# Side-chain replacements in a nanobody directed at a Haemophilus ANR family transcriptional regulator

## Sequences and site

Target, the ANR family regulator: MNKTRLKSYLEHANPAKESEQQGNYGLAAKRWRSAWIAAPTETQTNWSFARAEYCFKKAIEEGQIKLEKTRQYDFKQFMGKRDE

Starting nanobody (VHH): EVQLVESGGGLVQPGGSLRLSCAASGFTINDAWKSWVRQAPGKGLEWIGTIEDGGSPYYNPSLKSLVTISRDNSKNTLYLQMNSLRAEDTATYYCAAAVFDLDGNKLNIVLYWGQGTTVTVSS

Predicted starting complex, target first:
Amino acid sequence: MNKTRLKSYLEHANPAKESEQQGNYGLAAKRWRSAWIAAPTETQTNWSFARAEYCFKKAIEEGQIKLEKTRQYDFKQFMGKRDE
Amino acid sequence: EVQLVESGGGLVQPGGSLRLSCAASGFTINDAWKSWVRQAPGKGLEWIGTIEDGGSPYYNPSLKSLVTISRDNSKNTLYLQMNSLRAEDTATYYCAAAVFDLDGNKLNIVLYWGQGTTVTVSS
């Protein structure tokens, strides 16, 4: 059971890390969100959430995420809520 | 030009049902992440649910029993069905989309909001 969930998490987290290292912060944010959904432990949940937030903000700063129609769209709206 | 236009709001009695629409133009709705979000008077934004590109809907767990999100790709439209409405469901309801644009190997994301449609649940 833990191996299957860990494999699912890593299938998202490893590409997320690679995208982040390449400066592809929009893609990294999207991939860290998928890792966050799949995370099997509280530690991995907190880690992937924090990386998604960092990448989301970095992507906005670098113009890889753009906000149109001038309503506040924040990281919480991008992530949604994890099914518990 | 990308636009999201919500409609279908209005006054409804407690226990009633309502279906909201979000007509999308300027992009193919099936290819975007599309969401419903609401804001009650004096409150923050509350995420309702999302359909990802090509995916099935998933929901805020606290609202899951009350709402259904669907789409009609032939009309490029997203729907929110709400049932058993209560006074606390009074809010402005927004359609939001994340539209993906691959530029070489780099992913650009453009986030759009509609202007909202107001639902009032009152006797």

All structures and binding effects described here are computational predictions, not measurements. Residues are numbered sequentially along each chain, without an antibody numbering scheme.

In the starting model, the binder's CDR3 runs alongside a target strand, with Ile109 and Leu111 forming backbone hydrogen bonds to target Gln64, Lys66 and Glu68. Binder Trp33, Glu52, Phe100 and Leu107 meet the target helix carrying Leu27, Lys30 and Arg33, while framework residues reach target loop residues between Arg71 and Lys81. Each step modifies the parent sequence, meaning the best design so far.

## Step 1: p.Ile109Asp

Binder Ile109, in CDR3, rests against target Gly26 and Ile65, and its backbone pairs with target Gln64 and Lys66. Next to the parent sequence, the p.Ile109Asp variant is predicted to bind far worse and is dropped. No reliable complex emerges. Burying a carboxylate against this nonpolar surface is probably costly.

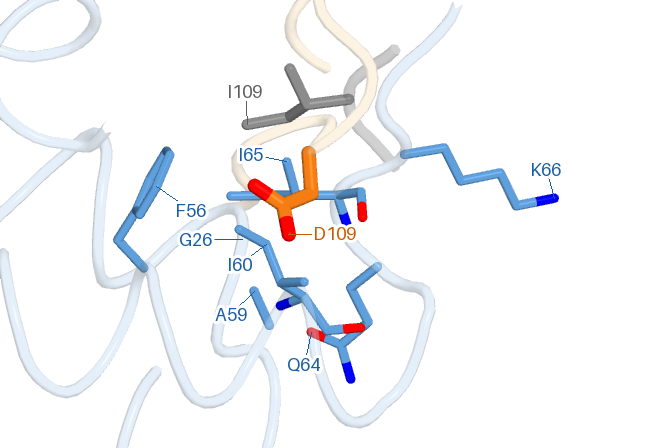
The p.Ile109Asp variant laid onto the parent's pose near target Gly26 and Ile65, with the old side chain gray, the new one orange and target residues blue. Throughout, dashed lines are the polar contacts of just the one model drawn; the text follows the consensus of the predictions, so the two can differ.

## Step 2: p.Leu107Asn

Binder Leu107, also in CDR3, lies against target Leu27 and makes a backbone hydrogen bond to target Asn24. Introduced into the parent sequence, p.Leu107Asn produces a large loss in predicted binding and is not kept. The variant cannot be placed with confidence. Asparagine is close to leucine in size, which points to lost hydrophobic contact as the cause.

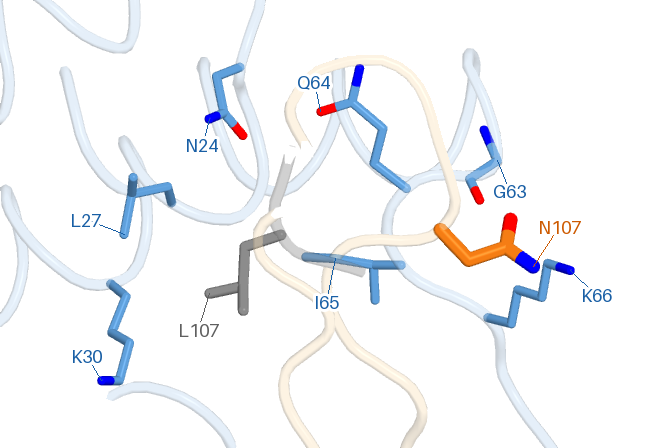
The p.Leu107Asn variant laid onto the parent's pose near target Asn24, Leu27 and Lys30.

## Step 3: p.Leu107Asp + p.Leu111Ala

Binder Leu107 contacts target Asn24 and Leu27, while Leu111 of CDR3 sits among target Phe56, Ile65, Leu67 and Tyr73. The double variant shows sharply reduced binding in the prediction and is discarded. Its bound arrangement is uncertain. A charge beside target Leu27 and a gap in the hydrophobic cluster could each do harm, and their effects cannot be separated.

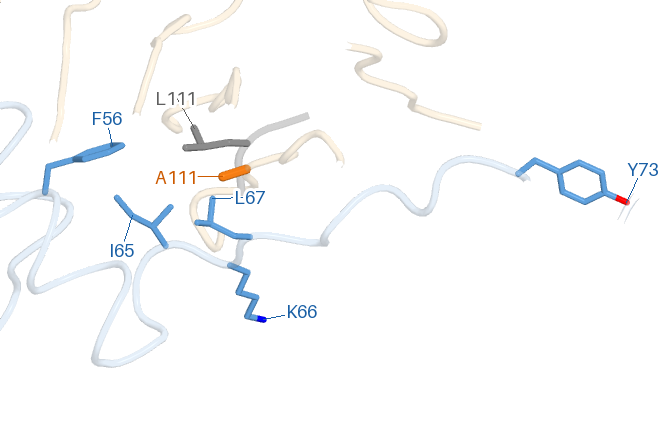
The p.Leu111Ala replacement among target Phe56, Ile65, Leu67 and Tyr73.

## Step 4: p.Leu107Phe

An aromatic ring replaces the binder leucine that meets target Leu27. Against the target, the p.Leu107Phe variant is computed to perform worse than the parent sequence, which stays in place. There is no dependable model of its contacts. Hydrophobicity alone seems insufficient here, so shape or size probably matters too.

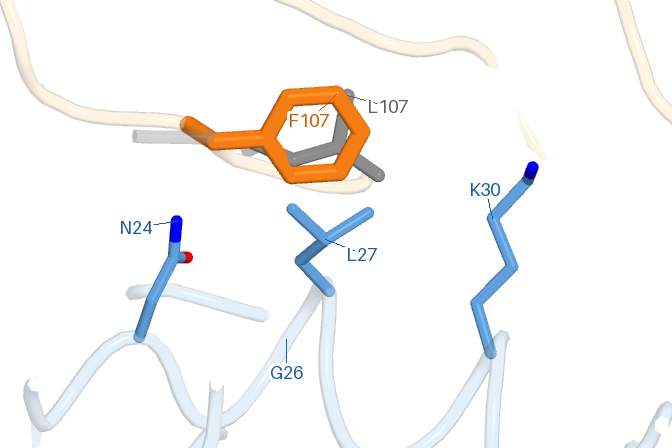
The p.Leu107Phe replacement with target Asn24, Gly26, Leu27 and Lys30.

## Step 5: p.Asn108Gln

Binder Asn108, in CDR3, only grazes target Gly63 and Gln64. Compared with the parent sequence, the p.Asn108Gln variant is expected to bind worse and is set aside. It yields no trustworthy structure, and the faint original contacts do not explain the cost of an added methylene.

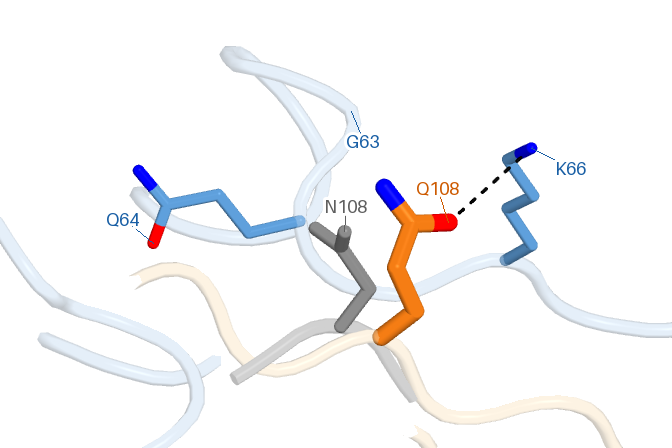
The p.Asn108Gln replacement beside target Gly63, Gln64 and Lys66.

## Step 6: p.Leu107Ser + p.Asn108Thr

Small hydroxyl-bearing residues replace binder Leu107, which contacts target Asn24 and Leu27, and binder Asn108, at the edge of target Gly63 and Gln64. Together they produce a loss in predicted binding, so the starting design remains the parent. The complex is not reliably modelled. Weaker packing against target Leu27 would fit the earlier results, although neither replacement is isolated here.

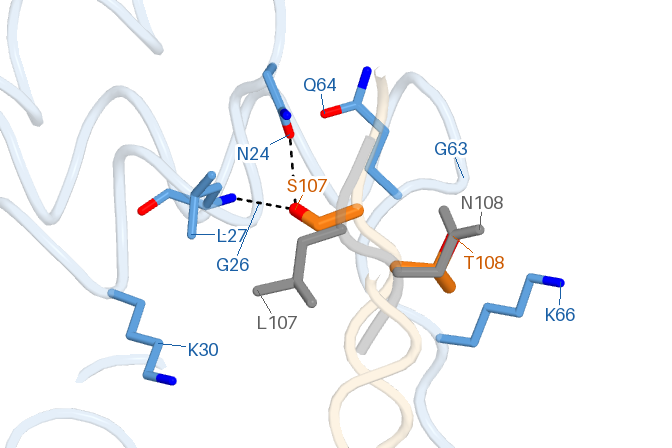
The p.Leu107Ser + p.Asn108Thr pair with target Asn24, Leu27, Gln64 and Lys66.

## Step 7: p.Leu102Tyr

Binder Leu102, in CDR3, has no persistent contact with the target. The p.Leu102Tyr variant shows greatly improved predicted binding and becomes the parent sequence.

Tyr102 itself only brushes target Leu27. Elsewhere, binder Leu45 meets target Tyr73, binder Ile109 reaches target Phe78, and binder Trp113 hydrogen-bonds to target Asp74. Binder Asn60, Tyr94 and Leu111 lose their respective interactions with target Lys81, Arg71 (the hydrogen bond) and Tyr73. The tyrosine's light contact does not explain so large a gain, though it may favor a CDR3 conformation that seats the nanobody better.

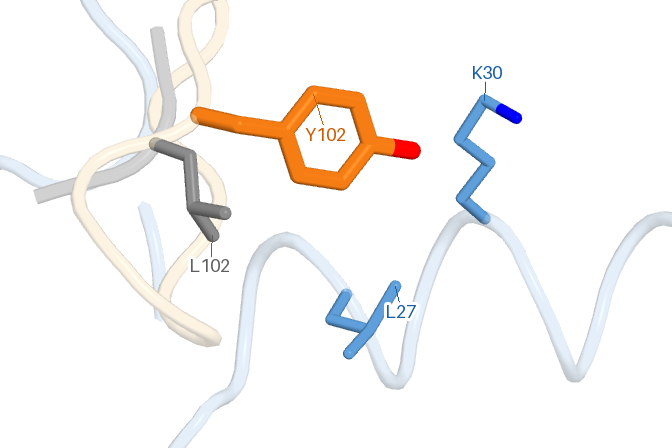
The p.Leu102Tyr replacement near target Leu27 and Lys30.

## Step 8: p.Pro57Thr + p.Val110Tyr

Binder Pro57, in CDR2, makes no lasting target contact, and Val110 of CDR3 lies against target Lys66 and Glu68 in this parent. The double variant is predicted to perform better than the parent sequence, and both replacements are carried forward.

Thr57 stays clear of the target, and Tyr110 retains the contact with target Lys66. Binder Tyr58 gains packing with target Ile37, binder Lys64 a salt bridge with target Asp83, and binder Asn108 a hydrogen bond to target Lys66. Binder Ile109 and Trp113 part from target Phe78 and Lys69, respectively. A ring may suit the lysine's aliphatic stem, and removing proline may relax CDR2, but neither replacement can be credited alone.

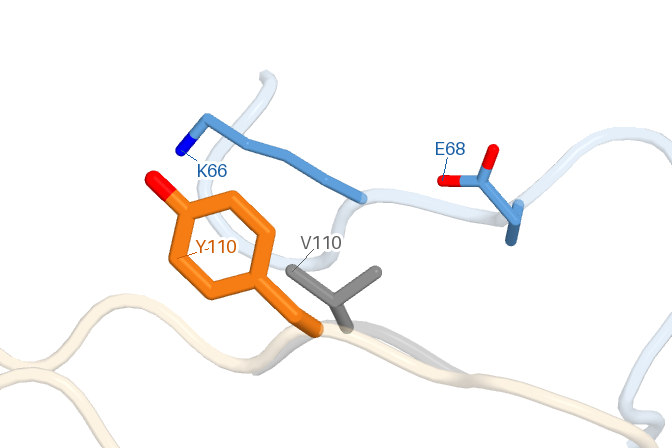
The p.Val110Tyr replacement beside target Lys66 and Glu68.

## Step 9: p.Ile109Phe

Binder Ile109 still touches target Gly26 and Ile65 from within the paired strand. Next to the parent sequence, the p.Ile109Phe variant is modelled to bind far worse and is rejected.

Phe109 keeps those contacts and the backbone bonds, and also reaches target Phe78. However, binder Val37 loses target Gln77, and binder Asn108 loses its hydrogen bond to target Lys66. The ring may be too bulky to fit without shifting its surroundings. Together with step 1, this suggests a site selective for both size and nonpolar character.

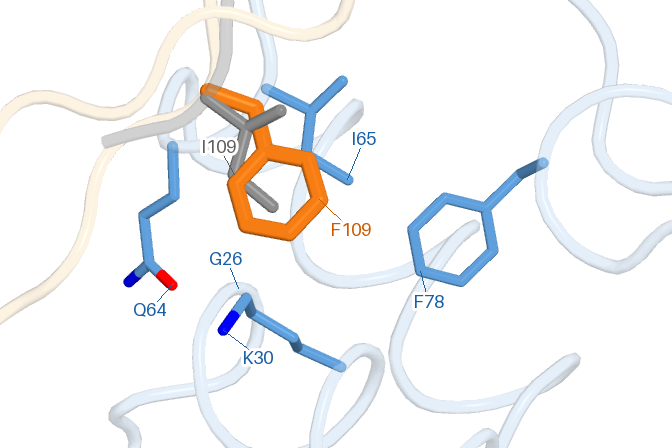
The p.Ile109Phe replacement among target Gly26, Ile65 and Phe78.

## Step 10: p.Asp53Pro

Binder Asp53, in CDR2, makes marginal contact with target Lys30. Introduced into the parent sequence, p.Asp53Pro produces a large loss in computed binding and is not retained. Pro53 has no stable target contact, a change too small to explain the result. Proline may distort the loop beside binder Glu52, the salt-bridge partner of target Arg33, and it also removes a negative charge near a basic surface.

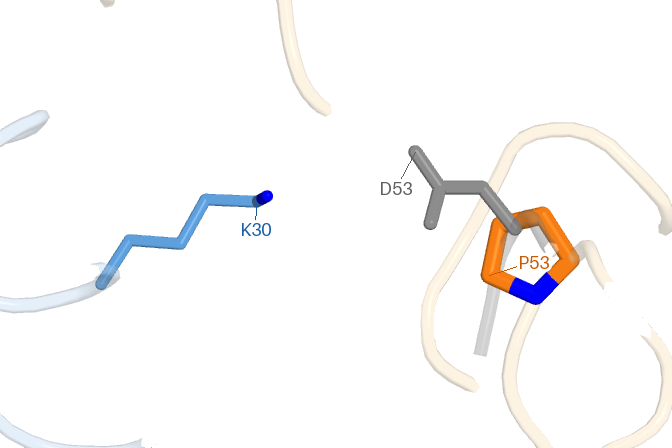
The p.Asp53Pro replacement near target Lys30.

## Step 11: p.Tyr58Val

Binder Tyr58, in CDR2, leans on target Ile37. The p.Tyr58Val variant shows reduced predicted binding, and tyrosine stays.

Val58 still meets target Ile37, but other contacts rearrange. Binder Trp33 trades target Phe78 for Met79, and binder Ser35 and Trp47 hydrogen-bond to the backbone of target Phe78. Binder Val37 and Lys64 lose target Gln77 and Asp83, respectively. The larger tyrosine may help hold the nanobody in a more favorable orientation.

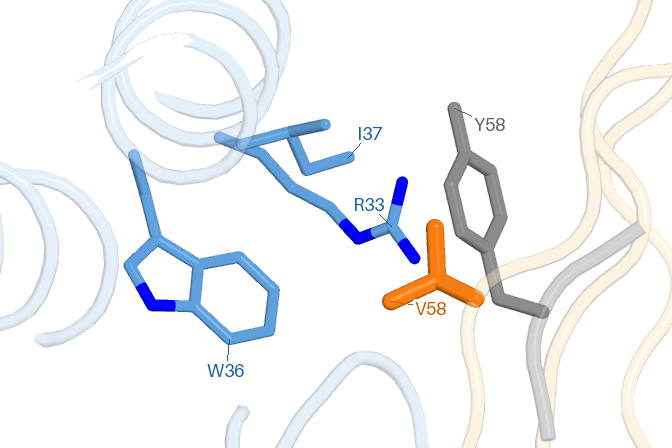
The p.Tyr58Val replacement with target Arg33, Trp36 and Ile37.

## Step 12: p.Asn105Ala

Binder Asn105, in CDR3, hydrogen-bonds through its backbone to target Asn24. Against the target, the p.Asn105Ala variant is expected to perform on par with the parent sequence, which is kept. Alanine makes the same backbone bond, so the amide side chain apparently contributes little.

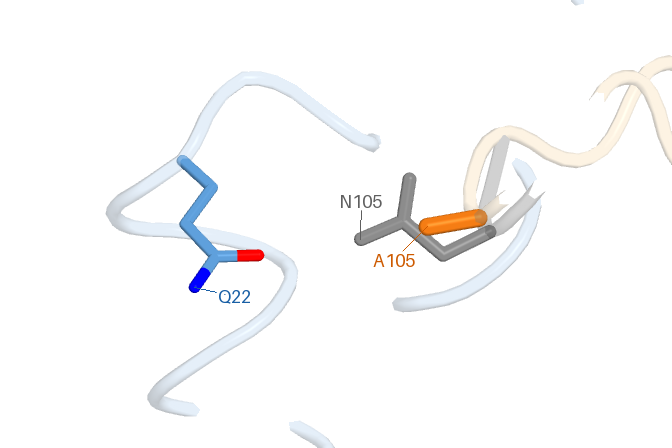
The p.Asn105Ala replacement near target Gln22.

## Step 13: p.Asn108Thr

In this parent, binder Asn108 forms a hydrogen bond to target Lys66. The p.Asn108Thr variant is predicted to bind better than the parent sequence and takes its place.

Thr108 exchanges the hydrogen bond for packing against target Gln64 and Lys66, while binder Leu107 loses a contact with target Lys30. Beta-branched threonine favors an extended backbone and may support the adjacent strand pairing in a way that the flexible glutamine of step 5 does not. The result also casts suspicion on the serine in step 6, although the parent differed there.

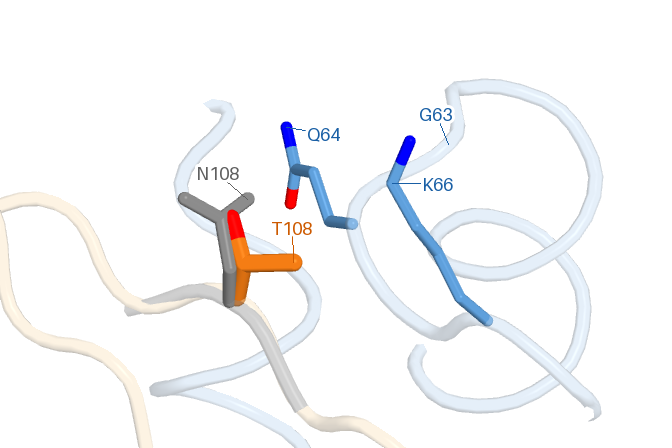
The p.Asn108Thr replacement beside target Gly63, Gln64 and Lys66.

## Step 14: p.Leu107Asn

The replacement from step 2 recurs in the current parent, where binder Leu107 still contacts target Asn24 and Leu27. Here p.Leu107Asn produces a large loss in modelled binding and is again dropped.

Asn107 touches and hydrogen-bonds to target Asn24 but leaves target Leu27. Binder Asn105 loses its backbone bond to target Asn24, and binder Trp113 loses target Gln77. Binder Tyr102 now covers target Leu27 and binder Asp53 forms a salt bridge with target Lys30, evidently without compensating. The leucine's nonpolar contact seems more valuable than the polar one replacing it.

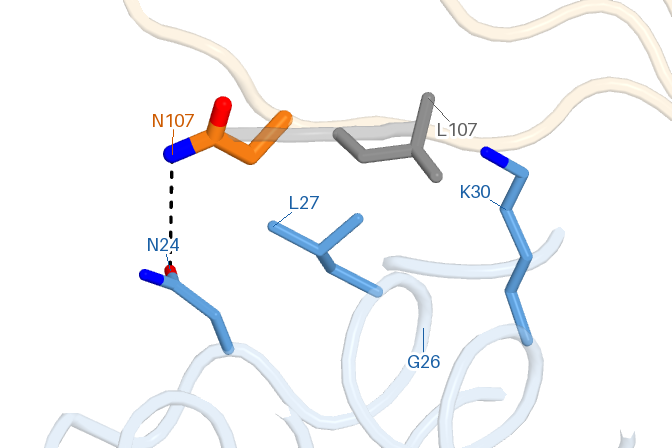
The p.Leu107Asn replacement with target Asn24, Gly26, Leu27 and Lys30.

## Step 15: p.Ala98Tyr + p.Leu107Phe

Binder Ala98, in CDR3, lightly touches target Tyr73, and binder Leu107 engages target Asn24 and Leu27. The double variant shows strongly reduced predicted binding and is not carried forward.

Tyr98 lies against target Phe78 and hydrogen-bonds to its backbone, while Phe107 spreads over target Gly26, Leu27 and Lys30. The backbone bonds from binder positions 105 and 107 to target Asn24 disappear, and binder Ala96 and Leu111 lose target Tyr73 and Phe56, respectively. Added bulk probably displaces CDR3. Phenylalanine was unfavorable alone in step 4, but the tyrosine's share is unknown.

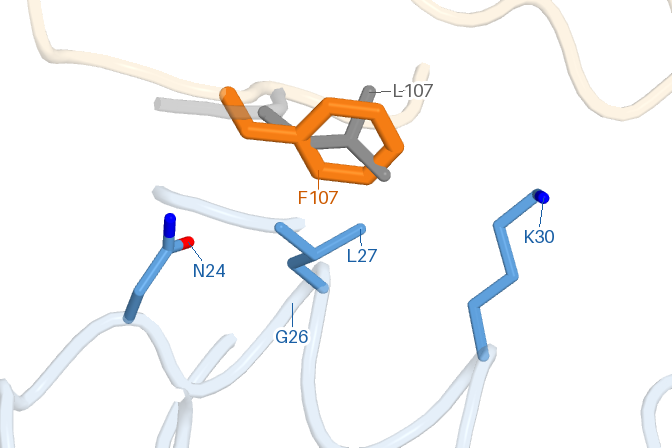
The p.Leu107Phe replacement near target Asn24, Gly26, Leu27 and Lys30.

## Step 16: p.Leu111Ile

Binder Leu111 nestles among target Phe56, Ile65, Leu67 and Tyr73, with backbone bonds to target Lys66 and Glu68. The p.Leu111Ile variant is computed to perform about as well as the parent sequence, and leucine is retained.

Ile111 gives up target Tyr73 and the bond to target Glu68 but keeps the rest. Binder Gly114 gains a backbone hydrogen bond to target Arg71, while binder Ala96 and Trp113 lose packing with target Tyr73 and Gln72, respectively. The hydrophobic cluster appears to accept either isomer.

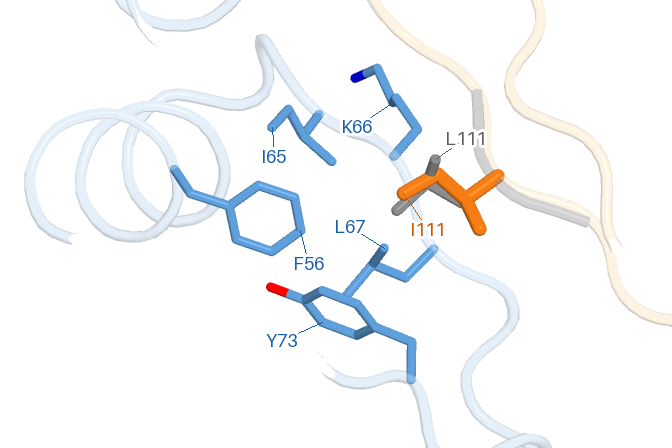
The p.Leu111Ile replacement among target Phe56, Ile65, Leu67 and Tyr73.

## The resulting design

The best design overall is that of step 13, carrying p.Pro57Thr + p.Leu102Tyr + p.Asn108Thr + p.Val110Tyr. It is predicted to bind far better than the starting nanobody, and its interface is modelled with confidence.

Final sequence: EVQLVESGGGLVQPGGSLRLSCAASGFTINDAWKSWVRQAPGKGLEWIGTIEDGGSTYYNPSLKSLVTISRDNSKNTLYLQMNSLRAEDTATYYCAAAVFDYDGNKLTIYLYWGQGTTVTVSS

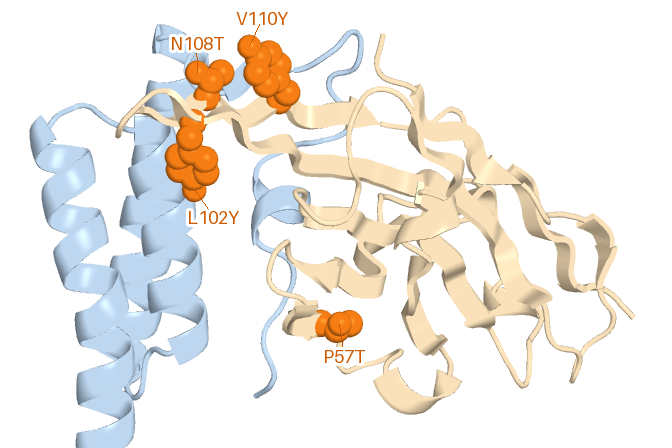
The whole final complex, with the target pale blue, the binder pale orange and the side chains that differ from the start as orange spheres.

## What this target wants from a binder

The predictions favor a CDR3 that pairs with the target backbone from Gln64 to Glu68 and presents medium-sized aliphatic side chains. These are leucine at binder position 107 against target Leu27, isoleucine at 109 against target Gly26 and Ile65, and leucine or isoleucine at 111 against target Phe56, Ile65 and Leu67. Threonine is preferred at binder position 108 and tyrosine at 102, the latter probably for indirect reasons. Binder Tyr110 and Thr57 are supported only as a pair, and position 105, which binds through its backbone, tolerates alanine.

Around this core, the favored models keep binder Trp33 and Phe100 against target Lys30, an acidic binder Glu52 opposite target Arg33, and an aromatic binder Tyr58 on target Ile37. Framework Val37, Trp47, Lys64 and Trp113 engage the target between Thr70 and Asp83, although none of them is varied here.

The predictions disfavor polar or aromatic residues at binder position 107, aspartate or phenylalanine at 109, glutamine at 108, proline at 53 and valine at 58. They also caution against adding bulk merely to gain a contact, since larger side chains along the paired CDR3 segment can reach more of the target while costing interactions elsewhere.